Substitutions in a minibinder against an HK97 gp10 family phage protein

The target is an HK97 gp10 family phage protein from Negativicutes. Its site combines an exposed strand with hydrophobic and charged side chains from neighbouring helices. All structures and binding changes here are computational predictions, not observations.

Target sequence: MADFTIKGMEELNSDILEAAQHYPKEVEKHLKKTGDVLKKKAIEKSPDSGTNHKRKLSKSWKSEIEGMTVDSLEYQLRNTSPHYHLVERGHKMVTRKGRTIGFVQGRHFFEKACDEFESSDEVGQEMERFVTEIQRKIAHD

Starting binder sequence: VSDRDRNIARIRLISEERAREAARRKVRREARARGLRLSRRERREAVEEIYYEILASGLVLEYRGDPQ

Co-folded model of the target and the binder:
């Protein structure tokens, strides 16, 4: 039977997080795997109708990891399409003289991907793998 | 920061400070959405409960614009 108190869980998490400070490569691996779940969801939600060029929204996602220490490590995901902000947020349709003639509603596909990512089973499973690997490294060091 | 500046997601490992800050924002947002006014004690208790949930998730996600 799991008999942890909230206080006991906090102490366990703090110990794991403190130990992780010694394993930046494992943290980087964790962030990469976790961030790629978000990237997959962003690709899946990208609207790609009607284009025949190679730089579709779904193919414009760029990911990278920056930072050298555990505290500075950060996975970043962005869409590099010049049309991204128009599709995500919507835009006014204007004439050359600035008269508004309509409005295109935003799709908010990246926002929706982020929302689904936060509740996904894959993220939870990767967190469990990460914690297990840190525990394993502590036991062998 | 405008909506057009939200073009990047940043994922970082959780810390106690980051979890506490996120919990405070979530409690404030939820209370406002429901039209609730929480006492100081009620807010503290809600923040603590949400803090542990966020800490257990292990990550902080920020959906933000480019840092320009």
């Amino acid at each position: 039977m799991a008999d942890f108190t909230i206080k006991g869980m906090e102490e366990l998490n703090s110990d794991i997080l403190e130990a992780a400070q010694h394993y930046p490569k494992e943290v980087e691996k964790h962030l990469k795997k976790t961030g790629d779940v978000l990237k997959k969801k962003a690709i899946e939600k990208s609207p790609d109708s009607g284009t025949n060029h190679k730089r579709k929204l779904s193919k414009s996602w760029k990911s990278e990891i920056e930072g050298m220490t555990v505290d500075s490590l950060e996975y970043q995901l962005r869409n590099t399409s010049p049309h991204y902000h128009l599709v995500e947020r919507g835009h006014k349709m204007v004439t050359r003289k600035g008269r508004t003639i309509g409005f295109v509603q935003g799709r908010h596909f990246f926002e929706k991907a982020c929302d689904e990512f936060e509740s996904s089973d894959e993220v939870g499973q990767e967190m469990e793998r990460f914690v297990t690997e840190i525990q394993r490294k502590i036991a062998h060091d | 920061v405008s909506d057009r500046d939200r073009n990047i997601a940043r994922i970082r490992l959780i810390s106690e400070e980051r979890a506490r800050e996120a919990a405070r924002r979530k409690v404030r947002r939820e209370a406002r959405a429901r039209g609730l006014r929480l006492s100081r004690r009620e807010r503290r208790e809600a923040v603590e409960e949400i803090y542990y949930e966020i800490l257990a998730s292990g990550l902080v996600l920020e959906y933000r614009g480019d840092p320009q």

The 68-residue binder pairs its first strand with the target's, through backbone hydrogen bonds from Ala9 to target Leu77 and from Ile11 to target Tyr75. Its second strand lays Leu59, Leu61 and Tyr63 against the target's helices. Every substitution is in the binder, and each mutant is built on and compared with the best design so far, initially the starting one.

Which way does affinity for the target move with p.Ser2Asp?

Prediction: Nowhere; it stays about level. Neither serine nor aspartate makes lasting contact from this loop position, so the added charge probably has no partner. The substitution is not kept.

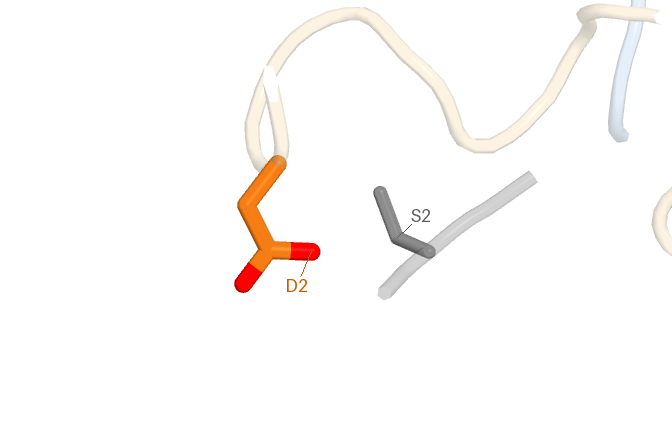
Close-up of p.Ser2Asp, with the old side chain gray and the new one orange; target residues, blue in other close-ups, are too distant to appear. Each close-up shows one of several predicted models, with close polar atoms joined by dashes; some don't hold up in repeat predictions, and the text doesn't count them.

Would p.Ile8Val with p.Tyr52Ala be a gain or a loss for binding?

Prediction: Neither one. Valine, also a branched residue suited to strands, preserves the contacts with target Gln76 and Arg78. In the second helix, alanine gives up the tyrosine's contacts with target Ile6 and Glu10, suggesting that the ring is dispensable. The starting design stays.

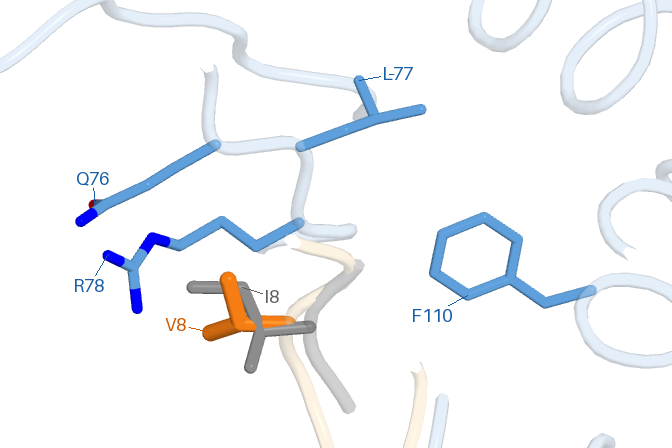
The p.Ile8Val site beside target Gln76, Leu77, Arg78 and Phe110.

Do p.Arg12Lys and p.Ala56Met make the association less stable?

Prediction: No, stability is about the same. In the first strand, lysine still rests against target Glu74 but lacks arginine's salt bridge. Methionine reaches from the second helix to target Met9. These effects may be small or may cancel, and the pair is set aside.

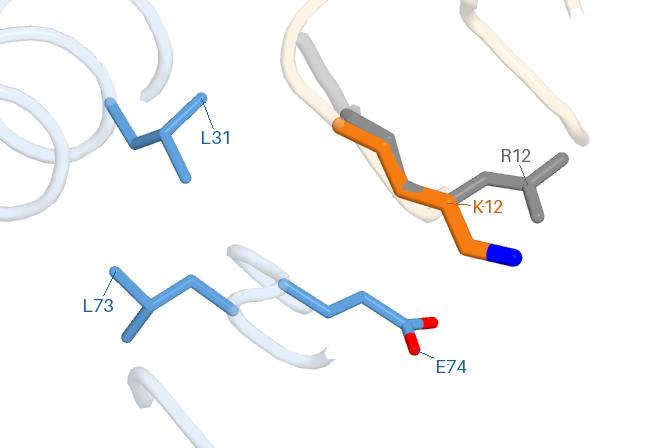
The p.Arg12Lys site with target Leu31, Leu73 and Glu74.

Does binding rise after p.Arg4Tyr and p.Tyr63Thr?

Prediction: No, it stays flat. The new loop tyrosine only grazes target Arg89. Binder Tyr63 hydrogen-bonds to target Glu88 and lies against Phe110, Glu111 and Cys114, whereas threonine scarcely reaches Cys114. The contacts do not explain why this loss is tolerated. Neither substitution is kept.

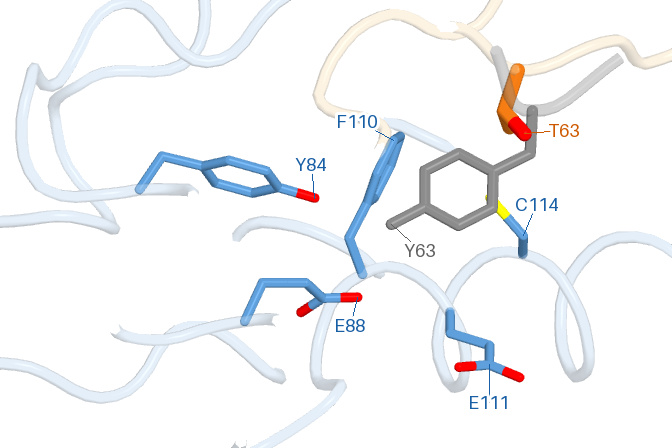
The p.Tyr63Thr site among target Glu88, Phe110, Glu111 and Cys114.

In which direction does affinity move with p.Ile8Arg and p.Leu61Asp?

Prediction: Downward. The mutant has no reliable modelled placement, leaving only the old contacts to interpret. Arginine could be repelled by target Arg78, while aspartate would replace a leucine lying against target Cys114, Phe117 and the acidic Glu118. Either could be responsible, and both are dropped.

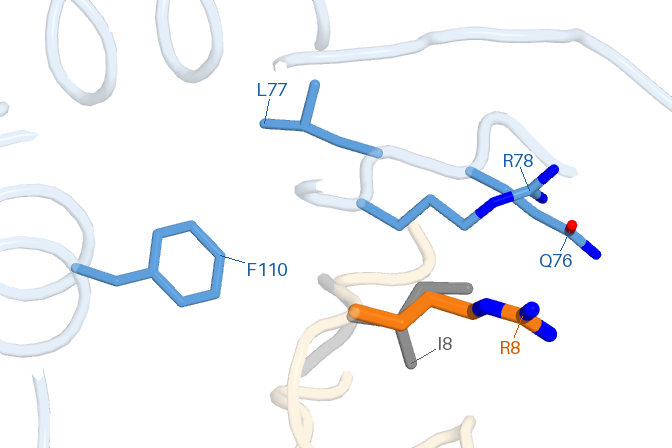
The p.Ile8Arg site with target Gln76, Leu77, Arg78 and Phe110.

Would p.Ile8Asp with p.Leu13Arg be a gain or a loss?

Prediction: A loss. How this mutant sits is uncertain. Binder Leu13 normally nestles against target Leu17, Val27 and Phe130, a nonpolar patch likely to disfavor a charge. Aspartate at position 8 is also a poor strand former, so the blame cannot be assigned. The pair is discarded.

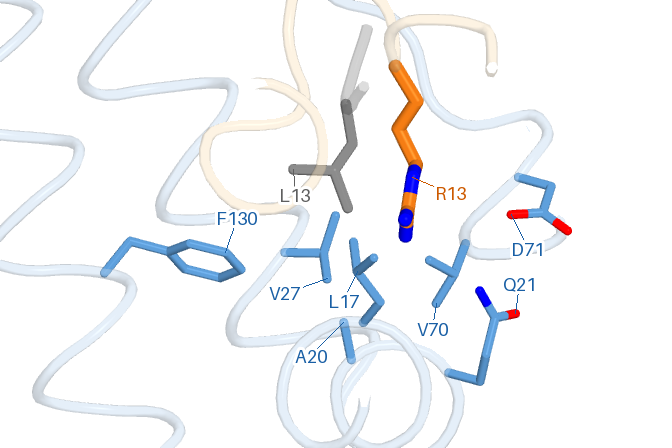
The p.Leu13Arg site near target Leu17, Val27 and Phe130.

Do p.Leu13Met and p.Ile14Phe destabilize the complex?

Prediction: Yes, it becomes less stable. Both original residues, where the first strand runs into a loop, touch target Leu17. The replacements remain hydrophobic, so their length or bulk may be the difficulty, though no dependable structure is available to check this. Neither is retained.

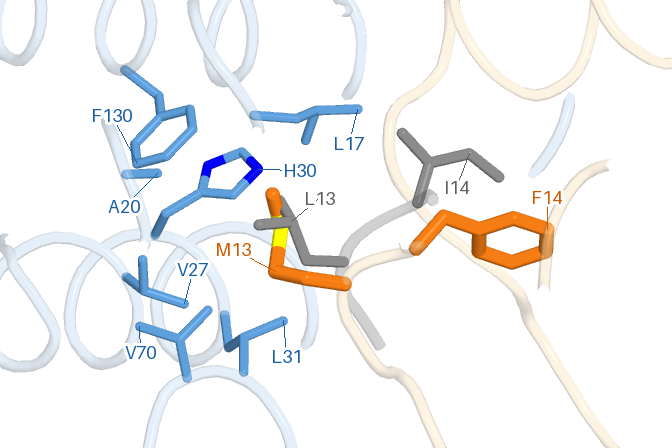
The p.Leu13Met and p.Ile14Phe sites near target Leu17, Val27 and Phe130.

Does binding rise after p.Ile11Glu and p.Tyr52Phe?

Prediction: No, it falls steeply. The mutant cannot be placed with confidence. Binder Ile11 lies in the paired strand against target Tyr75 and Phe117, where burying a carboxylate should be costly. Since position 52 tolerates alanine in an earlier mutant, glutamate is the likelier cause, although it is not tested alone. Both are rejected.

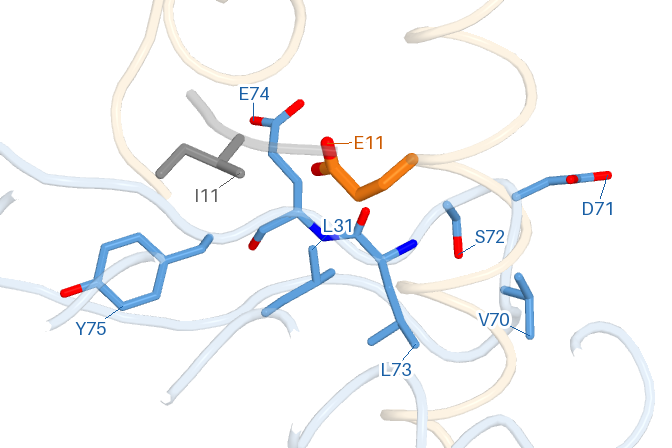
The p.Ile11Glu mutant laid onto the earlier pose, near target Leu31, Glu74 and Tyr75.

Which way does affinity move with p.Ala33Arg and p.Leu59Val?

Prediction: Sharply upward. Where alanine makes no lasting contact, arginine extends from the first helix to form salt bridges with target Glu111 and Asp115. Valine in the second strand keeps target Thr34 and exchanges His30 for Phe117. Binder Asp3 also gains a salt bridge to target Arg89. Charge pairing and a better hydrophobic fit may both contribute, and this mutant becomes the best design so far.

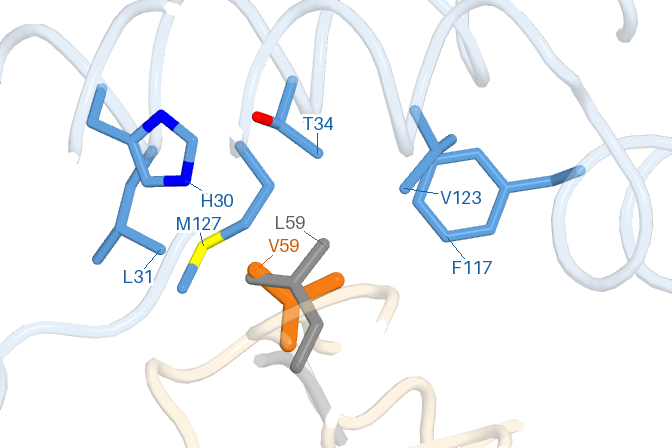
The p.Leu59Val site with target His30, Thr34 and Phe117.

Would p.Ile14Ala with p.Tyr52Leu be a gain or a loss for binding?

Prediction: A gain. Alanine nearly lets go of target Leu17, and leucine stays against target Glu10 without tyrosine's hydrogen bond. Those local losses do not explain the result. Elsewhere, binder Asn7 trades target Asn79 and Tyr84 for Gln76, and binder Ile8 meets target Trp61, so the smaller side chains may let the strand settle differently. Both substitutions are carried forward.

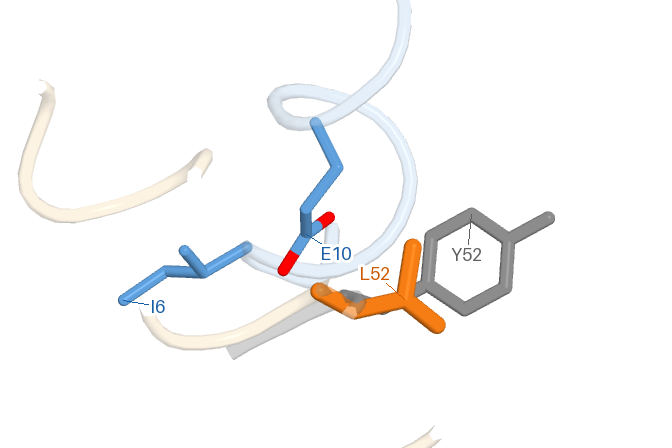
The p.Tyr52Leu site beside target Ile6 and Glu10.

Do p.Ala9Ile and p.Ala56Leu make the association less stable?

Prediction: No, it is about as stable as before. Isoleucine keeps the backbone bond to target Leu77 and adds packing with Leu38 and Leu77, while leucine reaches target Met9. However, binder Leu13 loses target Phe130 and binder Leu52 loses target Glu10, perhaps offsetting the additions. The pair is not adopted.

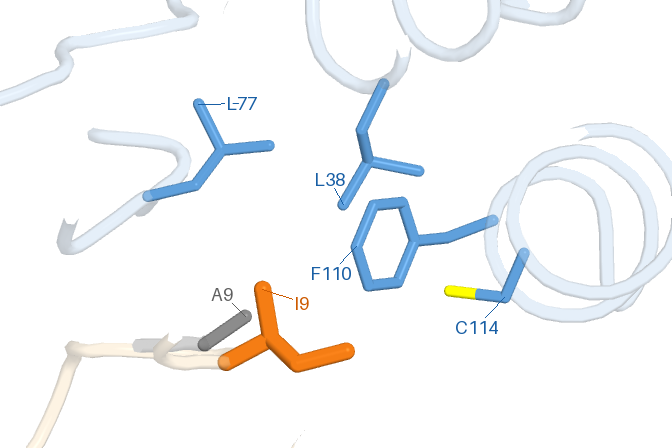
The p.Ala9Ile site among target Leu38, Leu77, Phe110 and Cys114.

Does binding rise after p.Arg18Val and p.Leu55Phe?

Prediction: No, it falls a long way. From the first helix, Arg18 holds target Asp71 by a salt bridge and a hydrogen bond to its backbone; valine can make neither. In the second helix, phenylalanine keeps the backbone bond to target Asn13 and adds contact with Glu10 and Asn13. Losing the arginine is a plausible cause, but the bulkier ring may share the blame. Both are dropped.

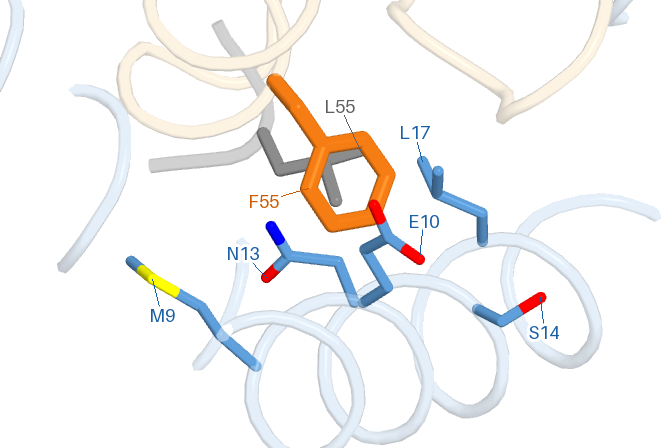
The p.Leu55Phe site near target Glu10, Asn13 and Ser14.

Where does affinity go with p.Ala9Val and p.Asp66His?

Prediction: It stays roughly put. Valine keeps alanine's contacts with target Leu77 and Phe110, and the loop histidine just brushes target Tyr84. The binder shifts, gaining a hydrogen bond to target Asn13 but losing contacts with Gln76 and Trp61. Extra bulk at position 9 again brings no evident benefit, and neither substitution is kept.

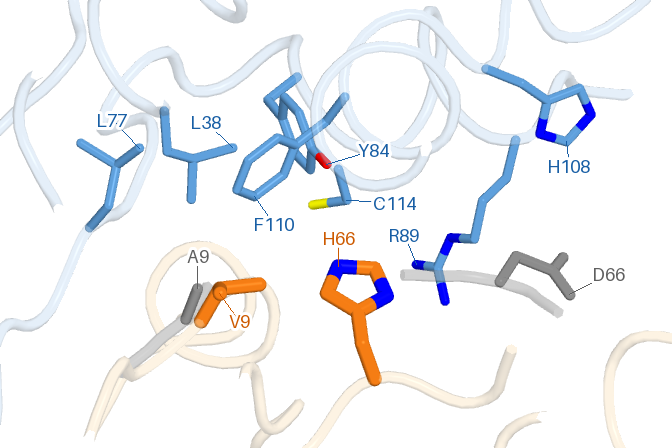
The p.Ala9Val and p.Asp66His sites with target Leu77, Tyr84 and Phe110.

Would p.Lys26Arg be a gain or a loss?

Prediction: A gain. Both residues form a salt bridge from the first helix to target Glu118, but arginine also lies against it, while binder Leu61 loses its own contact there. The broad, flat guanidinium group probably engages this glutamate better. Made alone, the substitution earns the credit and joins the best design so far.

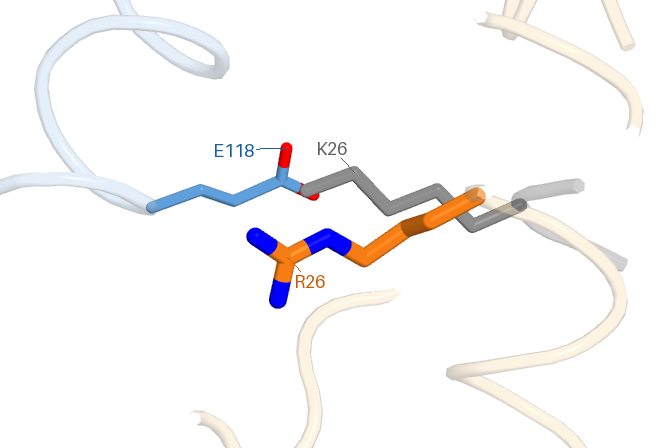
The p.Lys26Arg site facing target Glu118.

Do p.Asp5Ala and p.Arg26Met make the complex less stable?

Prediction: Yes, stability drops. Methionine still touches target Glu118 but cannot form the salt bridge, and binder Ile8 and Val59 lose target Trp61 and Phe117, respectively. Loop position 5 has no lasting contact either way, which points to the missing positive charge as the likelier cause. Asp5 and Arg26 stay.

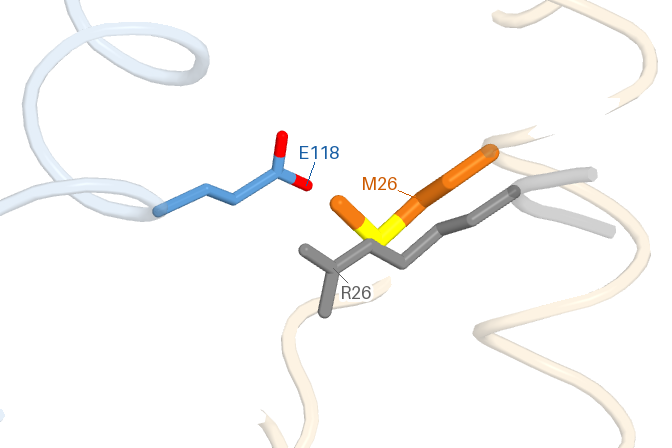
The p.Arg26Met site facing target Glu118.

Does binding rise after p.Leu55Gly and p.Val59Leu?

Prediction: No, it falls sharply. Glycine loses the backbone hydrogen bond to target Asn13, possibly by loosening the second helix. Leucine at 59 returns to target His30 and gives up Phe117. This agrees with the earlier gain involving valine, but neither mutant isolates that position. The pair is rejected.

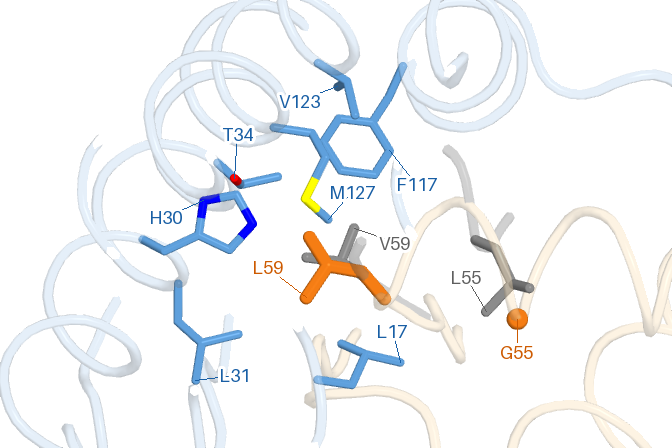
The p.Val59Leu and p.Leu55Gly sites with target Leu17, His30, Thr34 and Phe117.

The best design overall carries p.Ile14Ala, p.Lys26Arg, p.Ala33Arg, p.Tyr52Leu and p.Leu59Val, and its predicted binding is far better than that of the start.

Final binder sequence: VSDRDRNIARIRLASEERAREAARRRVRREARRRGLRLSRRERREAVEEIYLEILASGVVLEYRGDPQ

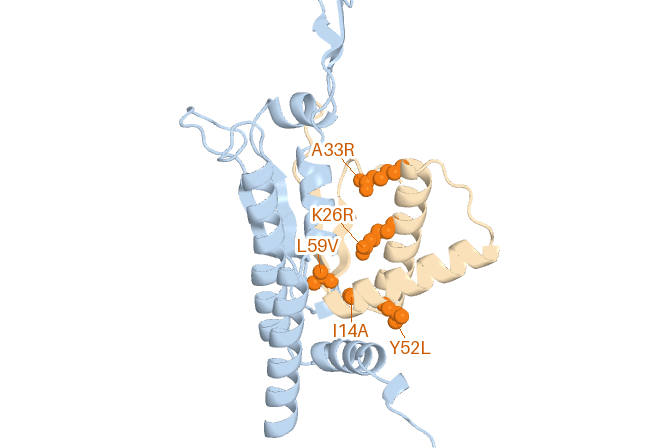
The whole final complex, with the target pale blue, the binder pale orange and side chains that differ from the start as orange spheres.

What does this target want from a binder? The predictions favor a strand paired with target Tyr75 and Leu77, supported by hydrophobic side chains. Binder Ile8 meets target Trp61, Ile11 meets target Tyr75 and Phe117, and Leu13 sits against target Leu17, Val27 and Phe130. On the second strand, compact Val59 and nonpolar Leu61 also converge on target Phe117.

Around this core, the predictions favor arginines on the first helix facing the target's acids: position 26 toward Glu118, 33 toward Glu111 and Asp115, and 18 toward Asp71. Only the preference for arginine over lysine at 26 is isolated; the rest is inferred from contacts and paired substitutions. Smaller side chains suffice at binder positions 14 and 52, and enlarging 9 or 56 shows no advantage.

The computed results argue against charges at binder positions 8, 11, 13 and 61, against longer or bulkier residues at 13 and 14 together, against uncharged replacements at 18 and 26, and against glycine or phenylalanine at 55.